Designing a minibinder for the UPF0122 protein GX755_01120

The target is GX755_01120, a UPF0122 protein from a Syntrophomonadaceae bacterium. Its sequence, which may cover just one domain, is: MEKVSRMALLLDFYGGLLTDKQRRVFELYYDHNLSLGEIAEECRISRQAVHDLLKRSEKSLESYELRLGLLDKFQRNQRKIKEALNWLKTLPQDGQGVETIDRISNLLYEIMDVEDDSHRV

The starting design is a helical minibinder of 67 residues: MKSFEERYKDSIRKQIRKYLKEVEKDPEFPPNQFEKIVEYLKDPDASVKALLGALYYMKYFLEERRQ

The two are predicted to dock like this:
Amino acid sequence: MEKVSRMALLLDFYGGLLTDKQRRVFELYYDHNLSLGEIAEECRISRQAVHDLLKRSEKSLESYELRLGLLDKFQRNQRKIKEALNWLKTLPQDGQGVETIDRISNLLYEIMDVEDDSHRV
Amino acid sequence: MKSFEERYKDSIRKQIRKYLKEVEKDPEFPPNQFEKIVEYLKDPDASVKALLGALYYMKYFLEERRQ
């Protein structure tokens, strides 16, 4: 997984466990795409302090994931749901089973959407 | 008329309330983390991911204390 995407997901799971300062700086960098200089200006601290806060925040988020494994579990579940949807596409679309296939597919999409709710926070 | 997502969040919130009562009794549980978890519980817009993070943090804290 690409680092920026990984950090955004870790923030979604564990951001509430960071200090308010860590969370603010992390959100500005990873969610709002501000540069270190822009964050430094916004938060009225040095660029070095922003860099240090980001590094400490990354370390904390990775430490939580090492212990709790919620991102790994989320990714495994998403892969399984996608695999199930792909298997459903291999079934005959000749009318007898199509309603059942559609109902199962809709349930799987609903489950996948609930778990991937990062844009609703 | 609750959606599937809202029913799922309510289930997680119920578990969070249960574990908050247990960690509240433990003086080693960080007060700042307790306060932040209570904020998430009260926030109707808290994400599924955030609620799970709070829940699992408390679960593993309590499991570690038993060992």

The site on the target is mostly helical. It includes a stretch from Asp12 to Arg23, a patch around Tyr64, Arg67, Leu68, Leu70 and Phe74, and an acidic segment from Glu110 to Asp117 that surrounds Val114 and runs into a loop. All structures and binding outcomes here are computed, and none has been checked by experiment. Each candidate is built from and compared with the working design, the best one so far.

What happens with Ser47Arg in a binder loop and Tyr56Trp in helix 3?

Result: The candidate is predicted to bind more weakly. Ser47 originally grazes target Asp12 and Asp117, while Tyr56 rests against target Leu70. With both enlarged, the binder cannot be placed reliably, so the cause is unclear.

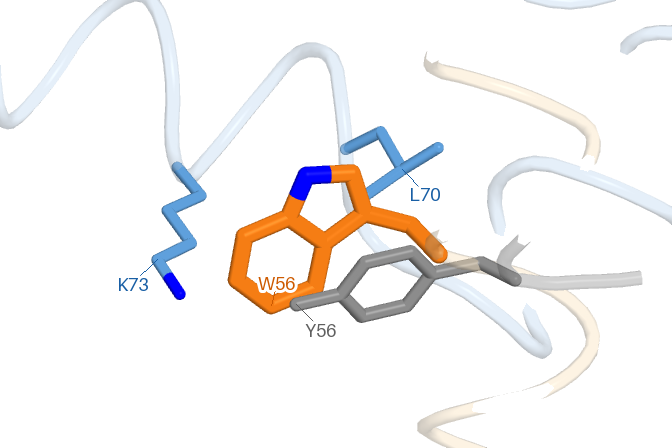
Tyr56Trp beside target Leu70 and Lys73, with the old side chain gray, the new one orange and target residues blue. Each close-up shows one of several predicted models, with close polar atoms joined by dashes; the text counts only contacts that most of the models share.

How does Phe4Tyr in helix 1 fare with Asp45Gly in the loop?

Result: This is a better predicted binder and becomes the working design. Tyr4 covers target Glu110, Ile111 and Val114 as phenylalanine does, and Gly45 gives up a faint contact with target Val121. Removing a negative charge near an acidic segment may help, but neither substitution can be credited alone.

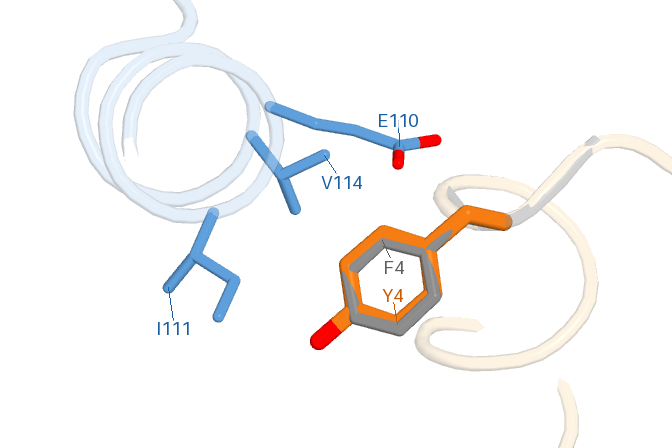
Phe4Tyr with target Glu110, Ile111 and Val114.

What about Gln33Trp in helix 2 and Lys49Trp in helix 3?

Result: Predicted binding is far weaker. In the working design, Gln33 lies against target Leu17 and hydrogen-bonds to its backbone. Lys49 runs along target Asp12, Phe13 and Phe74 and bonds to the backbone of Glu115 and Asp117. Bulky rings may be unable to reproduce these contacts, though no dependable model of the complex emerges.

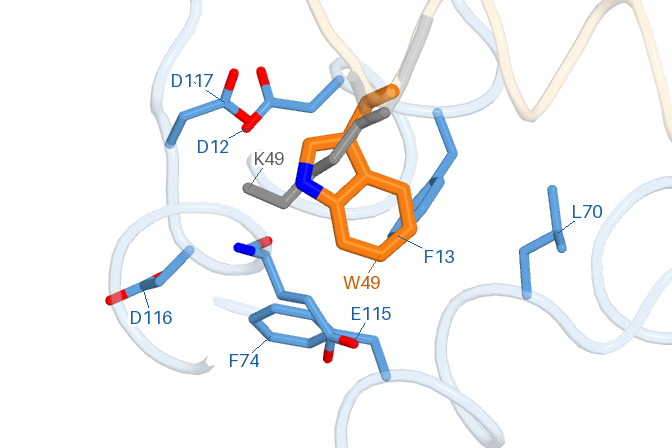
Lys49Trp overlaid on the earlier design's pose, with target Asp12, Phe13, Phe74 and Glu115.

What does Tyr56Phe do on its own?

Result: It makes a poorer predicted binder. The ring still meets target Leu70 without its hydroxyl. Elsewhere, binder Lys36 loses a hydrogen bond to the backbone of target Leu18, and binder Lys49 gains one to that of target Asp116. Position 56 may prefer an oxygen-bearing tip, although its own contacts do not show why.

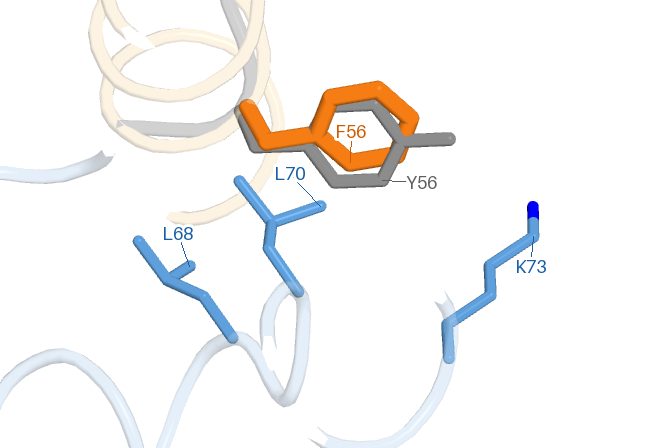
Tyr56Phe with target Leu68, Leu70 and Lys73.

How does helix 3 respond to Ala50Met and Leu52Val?

Result: This candidate is expected to bind more weakly. Val52 sits more firmly on target Leu70 than leucine does, but Met50 loses the backbone-to-backbone hydrogen bond that Ala50 makes with target Asp12. Binder Tyr40 also loses its bond to the backbone of target Gly16. The larger methionine may prevent a close approach.

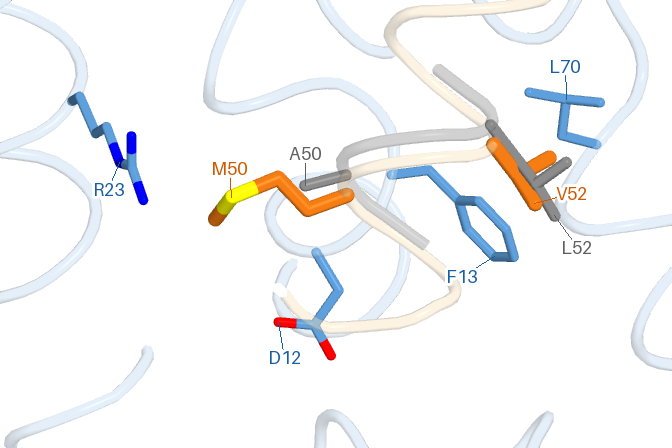
Ala50Met and Leu52Val with target Asp12, Phe13, Arg23 and Leu70.

What follows from Ser47Ala with Tyr56Lys?

Result: The pair gives a much poorer predicted binder, with no trustworthy placement. Alanine removes a hydroxyl near target Asp12 and Asp117, and lysine replaces the ring on target Leu70. A positive charge may be unwelcome near target Lys73, but the two effects cannot be separated.

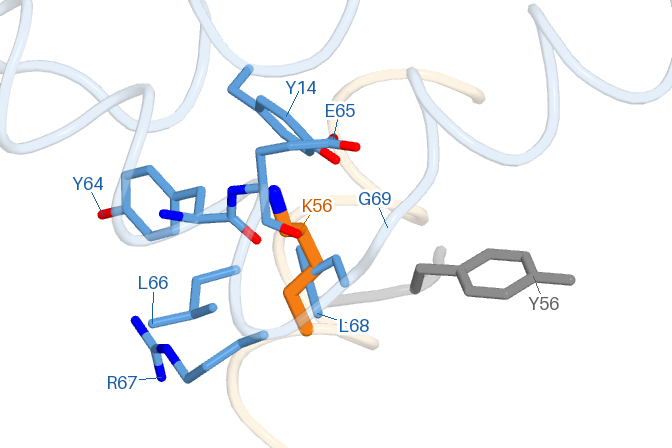
Tyr56Lys overlaid on the earlier design's pose, with target Tyr64, Arg67 and Leu68.

And Lys49Glu with Tyr60Leu, both in helix 3?

Result: The design is predicted to bind far more weakly, and its new contacts are uncertain. Glutamate cannot donate lysine's hydrogen bonds and is probably repelled by the acidic segment. Leucine also removes the ring that lies against target Arg67 and Leu68, so either change could contribute.

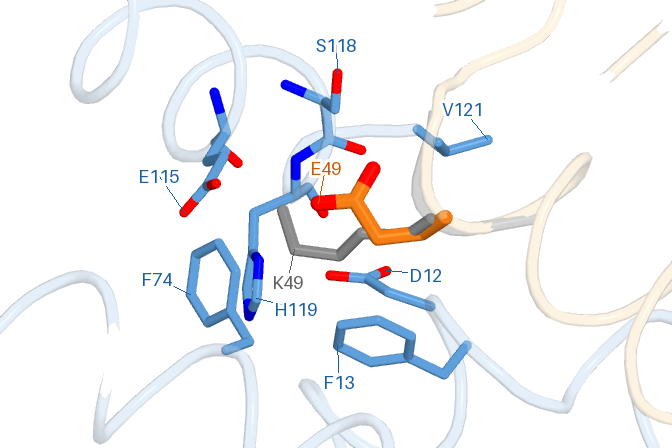
Lys49Glu with target Asp12, Phe13, Phe74 and Glu115.

What is the effect of Lys49Pro alone?

Result: Modelled binding is much weaker, and the complex has no reliable arrangement. Proline has no amine to offer the target backbone and probably lacks the reach to lie along target Phe13 and Phe74. It may also distort the start of helix 3.

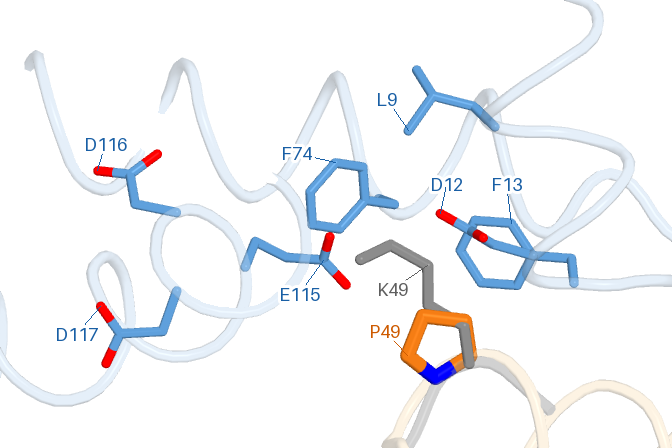
Lys49Pro with target Asp12, Phe13, Phe74 and Asp117.

Where do Gln33Leu and Lys49Gln lead?

Result: They yield a poorer predicted binder. Leu33 stays against target Leu17 but loses the hydrogen bond. Gln49 keeps target Asp12, Phe13 and the Glu115 backbone and adds Ser118 and His119, while losing Phe74 and the bond to Asp117. Binder Tyr8 also leaves target Val114. The new contacts apparently do not repay the lost bonds and charge.

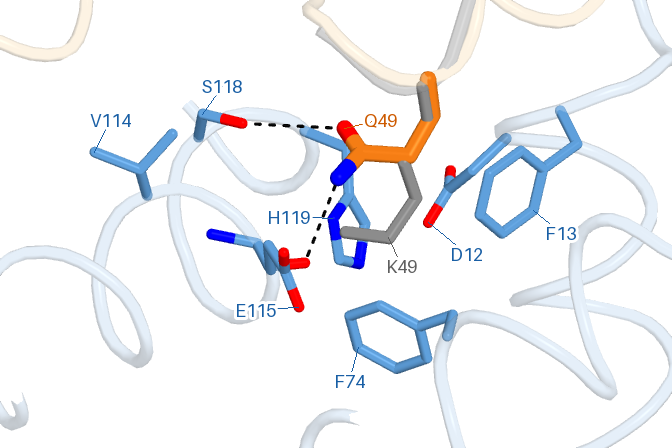
Lys49Gln with target Phe13, Glu115, Ser118 and His119.

What does Leu52Phe change in helix 3?

Result: The candidate is predicted to bind more weakly. Both side chains only brush target Leu70, so the ring adds no useful packing. The contacts do not explain the decline.

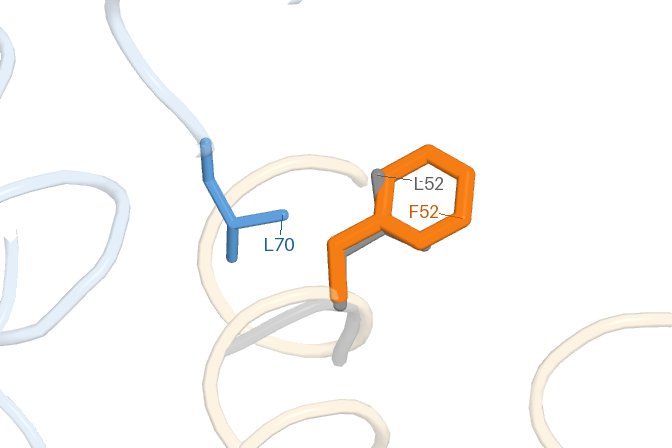
Leu52Phe with target Leu70.

How do Val48Lys and Ala50Val fare at the start of helix 3?

Result: This is a far poorer predicted binder that cannot be positioned with confidence. In the working design, Val48 uses its backbone to bond with target Asp117, and Ala50 does likewise with target Asp12. Such bonds need a close approach, which longer or bulkier side chains may obstruct.

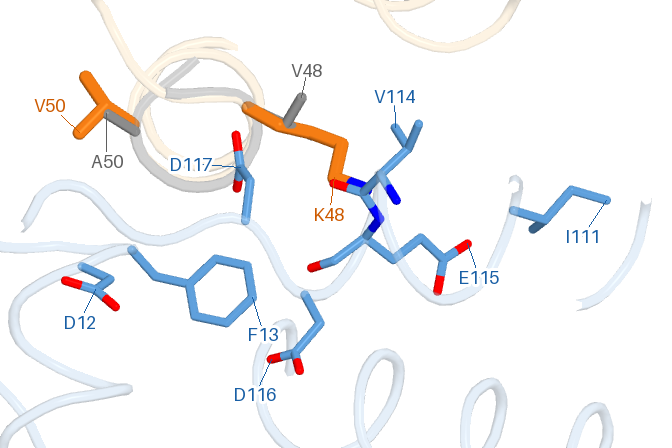
Val48Lys and Ala50Val overlaid on the earlier design's pose, with target Asp12, Val114 and Asp117.

What if Tyr4Phe in helix 1 accompanies Glu64Asp in helix 3?

Result: Predicted binding is weaker. Phe4 keeps the contacts with target Glu110, Ile111 and Val114, while the shorter Asp64 loses a glancing contact with target Arg67. This fits a preference for tyrosine at position 4, but again a second substitution prevents a firm conclusion.

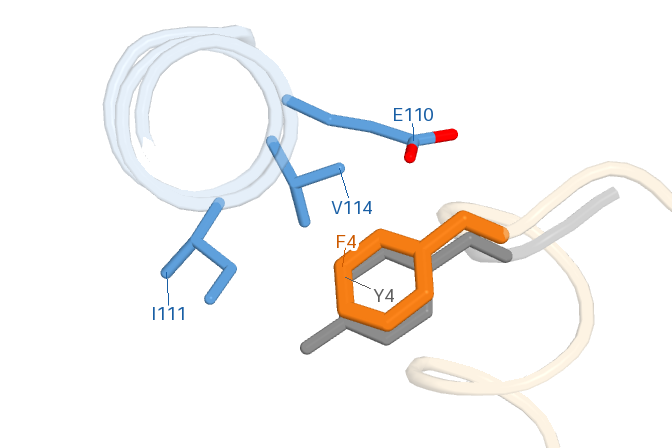
Tyr4Phe with target Glu110, Ile111 and Val114.

What comes of Tyr56Ile by itself?

Result: The design is expected to bind much more weakly, and no clear binding position emerges. Although target Leu70 is hydrophobic, a greasy partner is evidently not enough. Isoleucine lacks a polar tip and branches close to the backbone, which may fit this helix position badly.

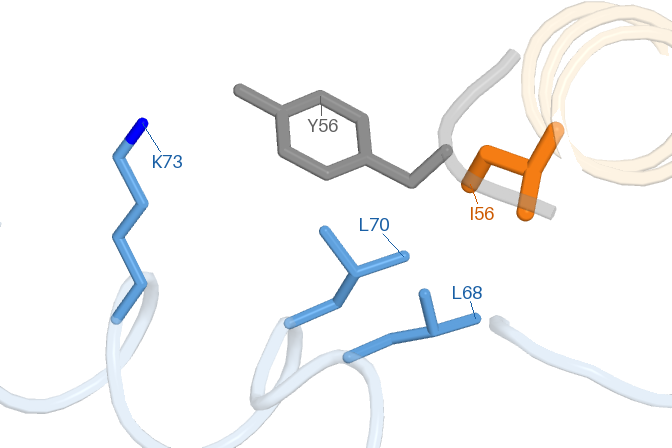
Tyr56Ile with target Leu68, Leu70 and Lys73.

What do Gln33Met and Lys49Arg do together?

Result: They make a far poorer predicted binder, whose placement is unresolved. Methionine lacks the amide that Gln33 offers the backbone of target Leu17. Arginine keeps the positive charge, but its broad tip may not fit where lysine passes target Phe13 and Phe74. Either substitution could be responsible.

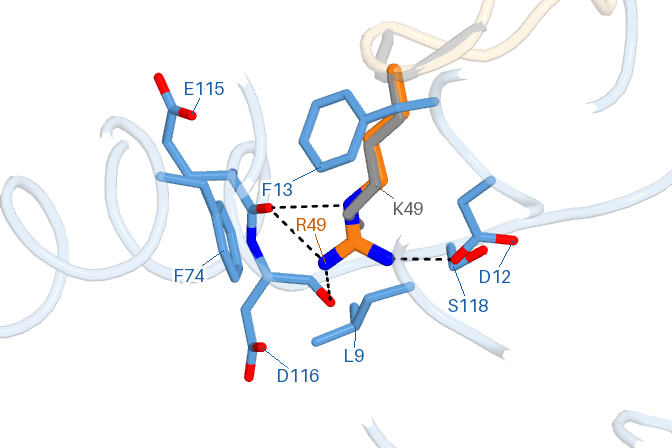
Lys49Arg with target Asp12, Phe13, Phe74 and Glu115.

How does Glu5His in helix 1 compare?

Result: Predicted binding is about the same, so the working design keeps Glu5. Histidine retains the contact with target Val114 and replaces a like-charge approach to target Asp117 with a hydrogen bond, while binder Ser47 settles against target Asp117 and Ser118. Losses elsewhere may offset this: binder Tyr4 leaves target Ile111, and binder Lys49 trades its backbone partner, target Glu115, for Asp116.

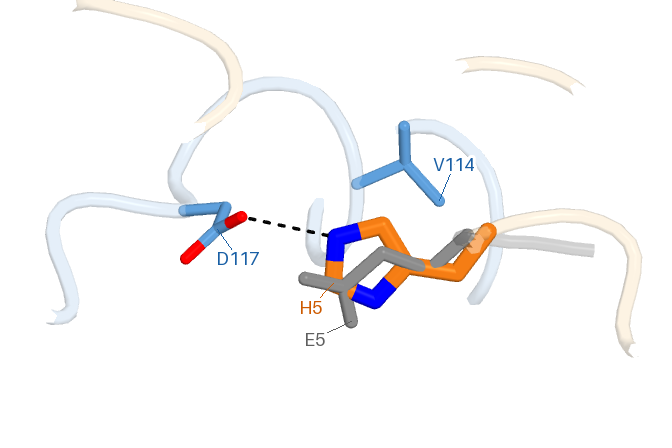
Glu5His with target Val114 and Asp117.

What happens when Leu52Tyr is paired with Tyr56Ile?

Result: The candidate is predicted to bind far more weakly and has no dependable position on the target. Both original residues face target Leu70, Leu52 only loosely. Tyr56Ile alone already causes a large decline, and a ring at position 52 does not rescue it.

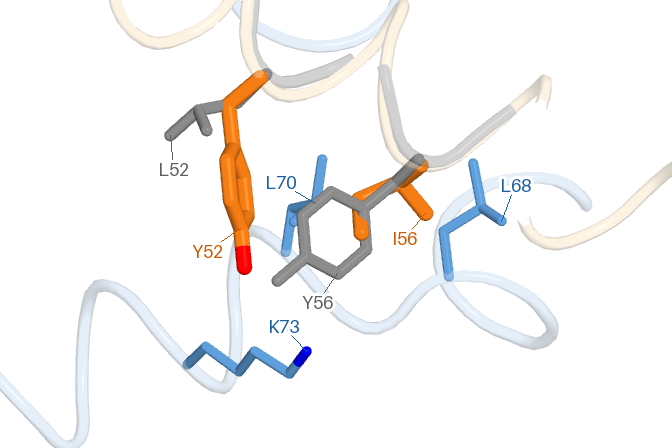
Tyr56Ile and Leu52Tyr overlaid on the earlier design's pose, with target Leu68, Leu70 and Lys73.

What is the effect of Tyr56Glu?

Result: It is predicted to bind far more tightly and becomes the working design. Glu56 still rests on target Leu70, while binder Lys36 gives up its bond to the target Leu18 backbone and lies against target Gly16 and Arg23. Glutamate's carbon stem may supply the packing while its charge complements nearby target Lys73. No salt bridge is seen, however, so the contacts do not fully explain the gain.

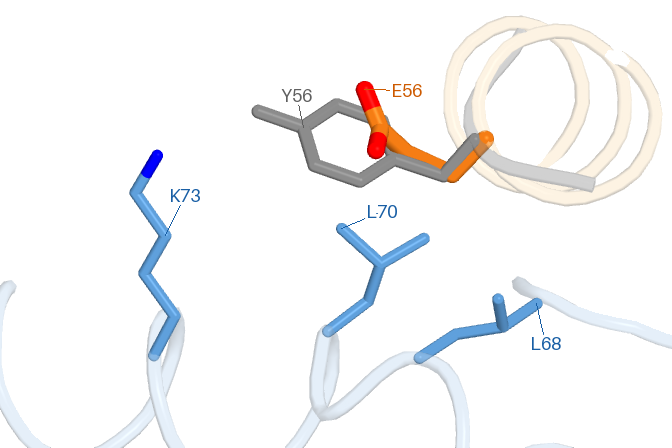
Tyr56Glu with target Leu68, Leu70 and Lys73.

How do Glu5Lys and Tyr8Lys fare in helix 1?

Result: This is a better predicted binder, and both substitutions enter the working design. Both lysines keep contact with target Val114. Where Glu5 brings a like charge close to target Asp117, Lys5 lies against that residue and forms a salt bridge with target Asp113. Binder Lys49 also gains hydrogen bonds to target Ser118 and the Asp116 backbone. Positive charge probably suits the acidic segment, though neither lysine is tested alone.

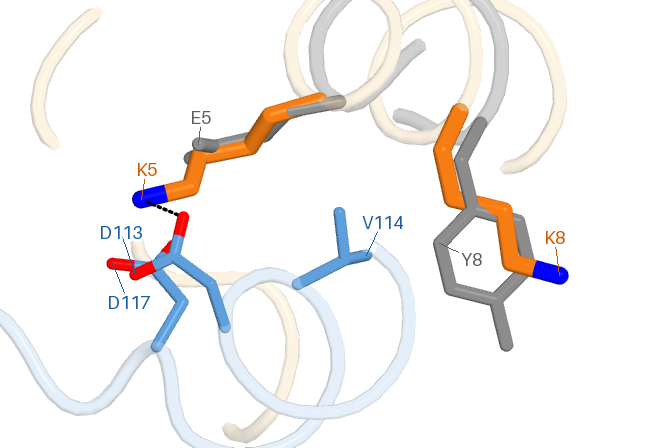
Glu5Lys and Tyr8Lys with target Asp113, Val114 and Asp117.

What about Lys36Ala and Tyr40Gln in helix 2?

Result: The pair is expected to bind more weakly. Ala36 removes a positive charge near target Arg23 but also loses the packing there. Gln40 loses tyrosine's hydrogen bond to the target Gly16 backbone, and both new residues merely skim Gly16. Binder Gln33 also stops packing against target Leu17. The lost contacts seem to outweigh any relief from repulsion.

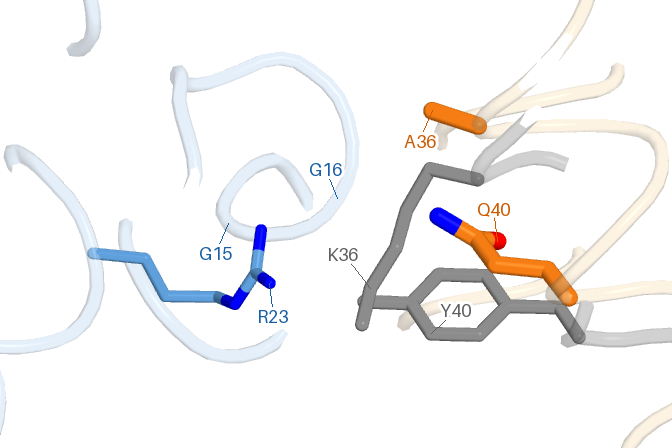
Tyr40Gln and Lys36Ala with target Gly15, Gly16 and Arg23.

The best design overall carries Phe4Tyr, Glu5Lys, Tyr8Lys, Asp45Gly and Tyr56Glu. It is predicted to bind far more tightly than the start, with a confidently modelled interface. Its sequence is: MKSYKERKKDSIRKQIRKYLKEVEKDPEFPPNQFEKIVEYLKDPGASVKALLGALEYMKYFLEERRQ

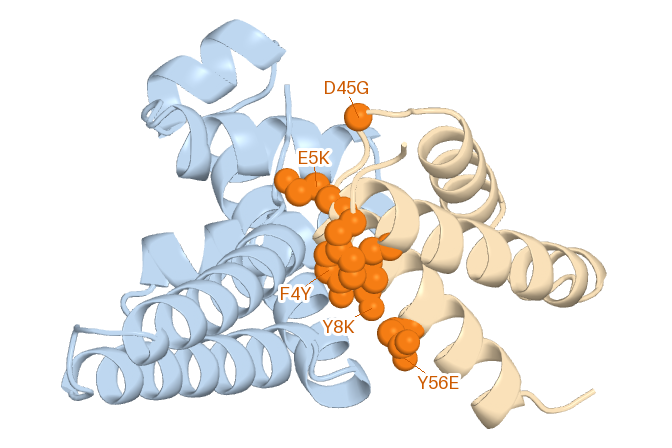
The whole final complex, with the target pale blue, the binder pale orange and side chains that differ from the start as orange spheres.

The predictions favor a binder anchored at the start of helix 3. Lys49 lies along target Asp12, Phe13 and Phe74 and offers its amine to the acidic segment, and every candidate that replaces it does worse. Its compact neighbors, Val48 and Ala50, bond through their backbones to target Asp117 and Asp12. Facing the acidic segment, the favored combination is tyrosine at binder position 4, lysines at 5 and 8, and glycine in place of aspartate at 45.

At binder position 56, beside target Leu70, glutamate is the best residue tried and the clearest single gain. The rest of the modelled interface relies on binder Gln33, Lys36 and Tyr40 along target Gly16, Leu17 and Arg23, and on the rings of binder Tyr57 and Tyr60 against target Leu17, Tyr64, Arg67 and Leu68. The predictions argue against proline at 49, phenylalanine at 52 and purely hydrophobic residues at 56. Less firmly, because the substitutions come in pairs, they also discourage larger residues at 48 and 50, lysine or tryptophan at 56, and smaller side chains at 36 and 40.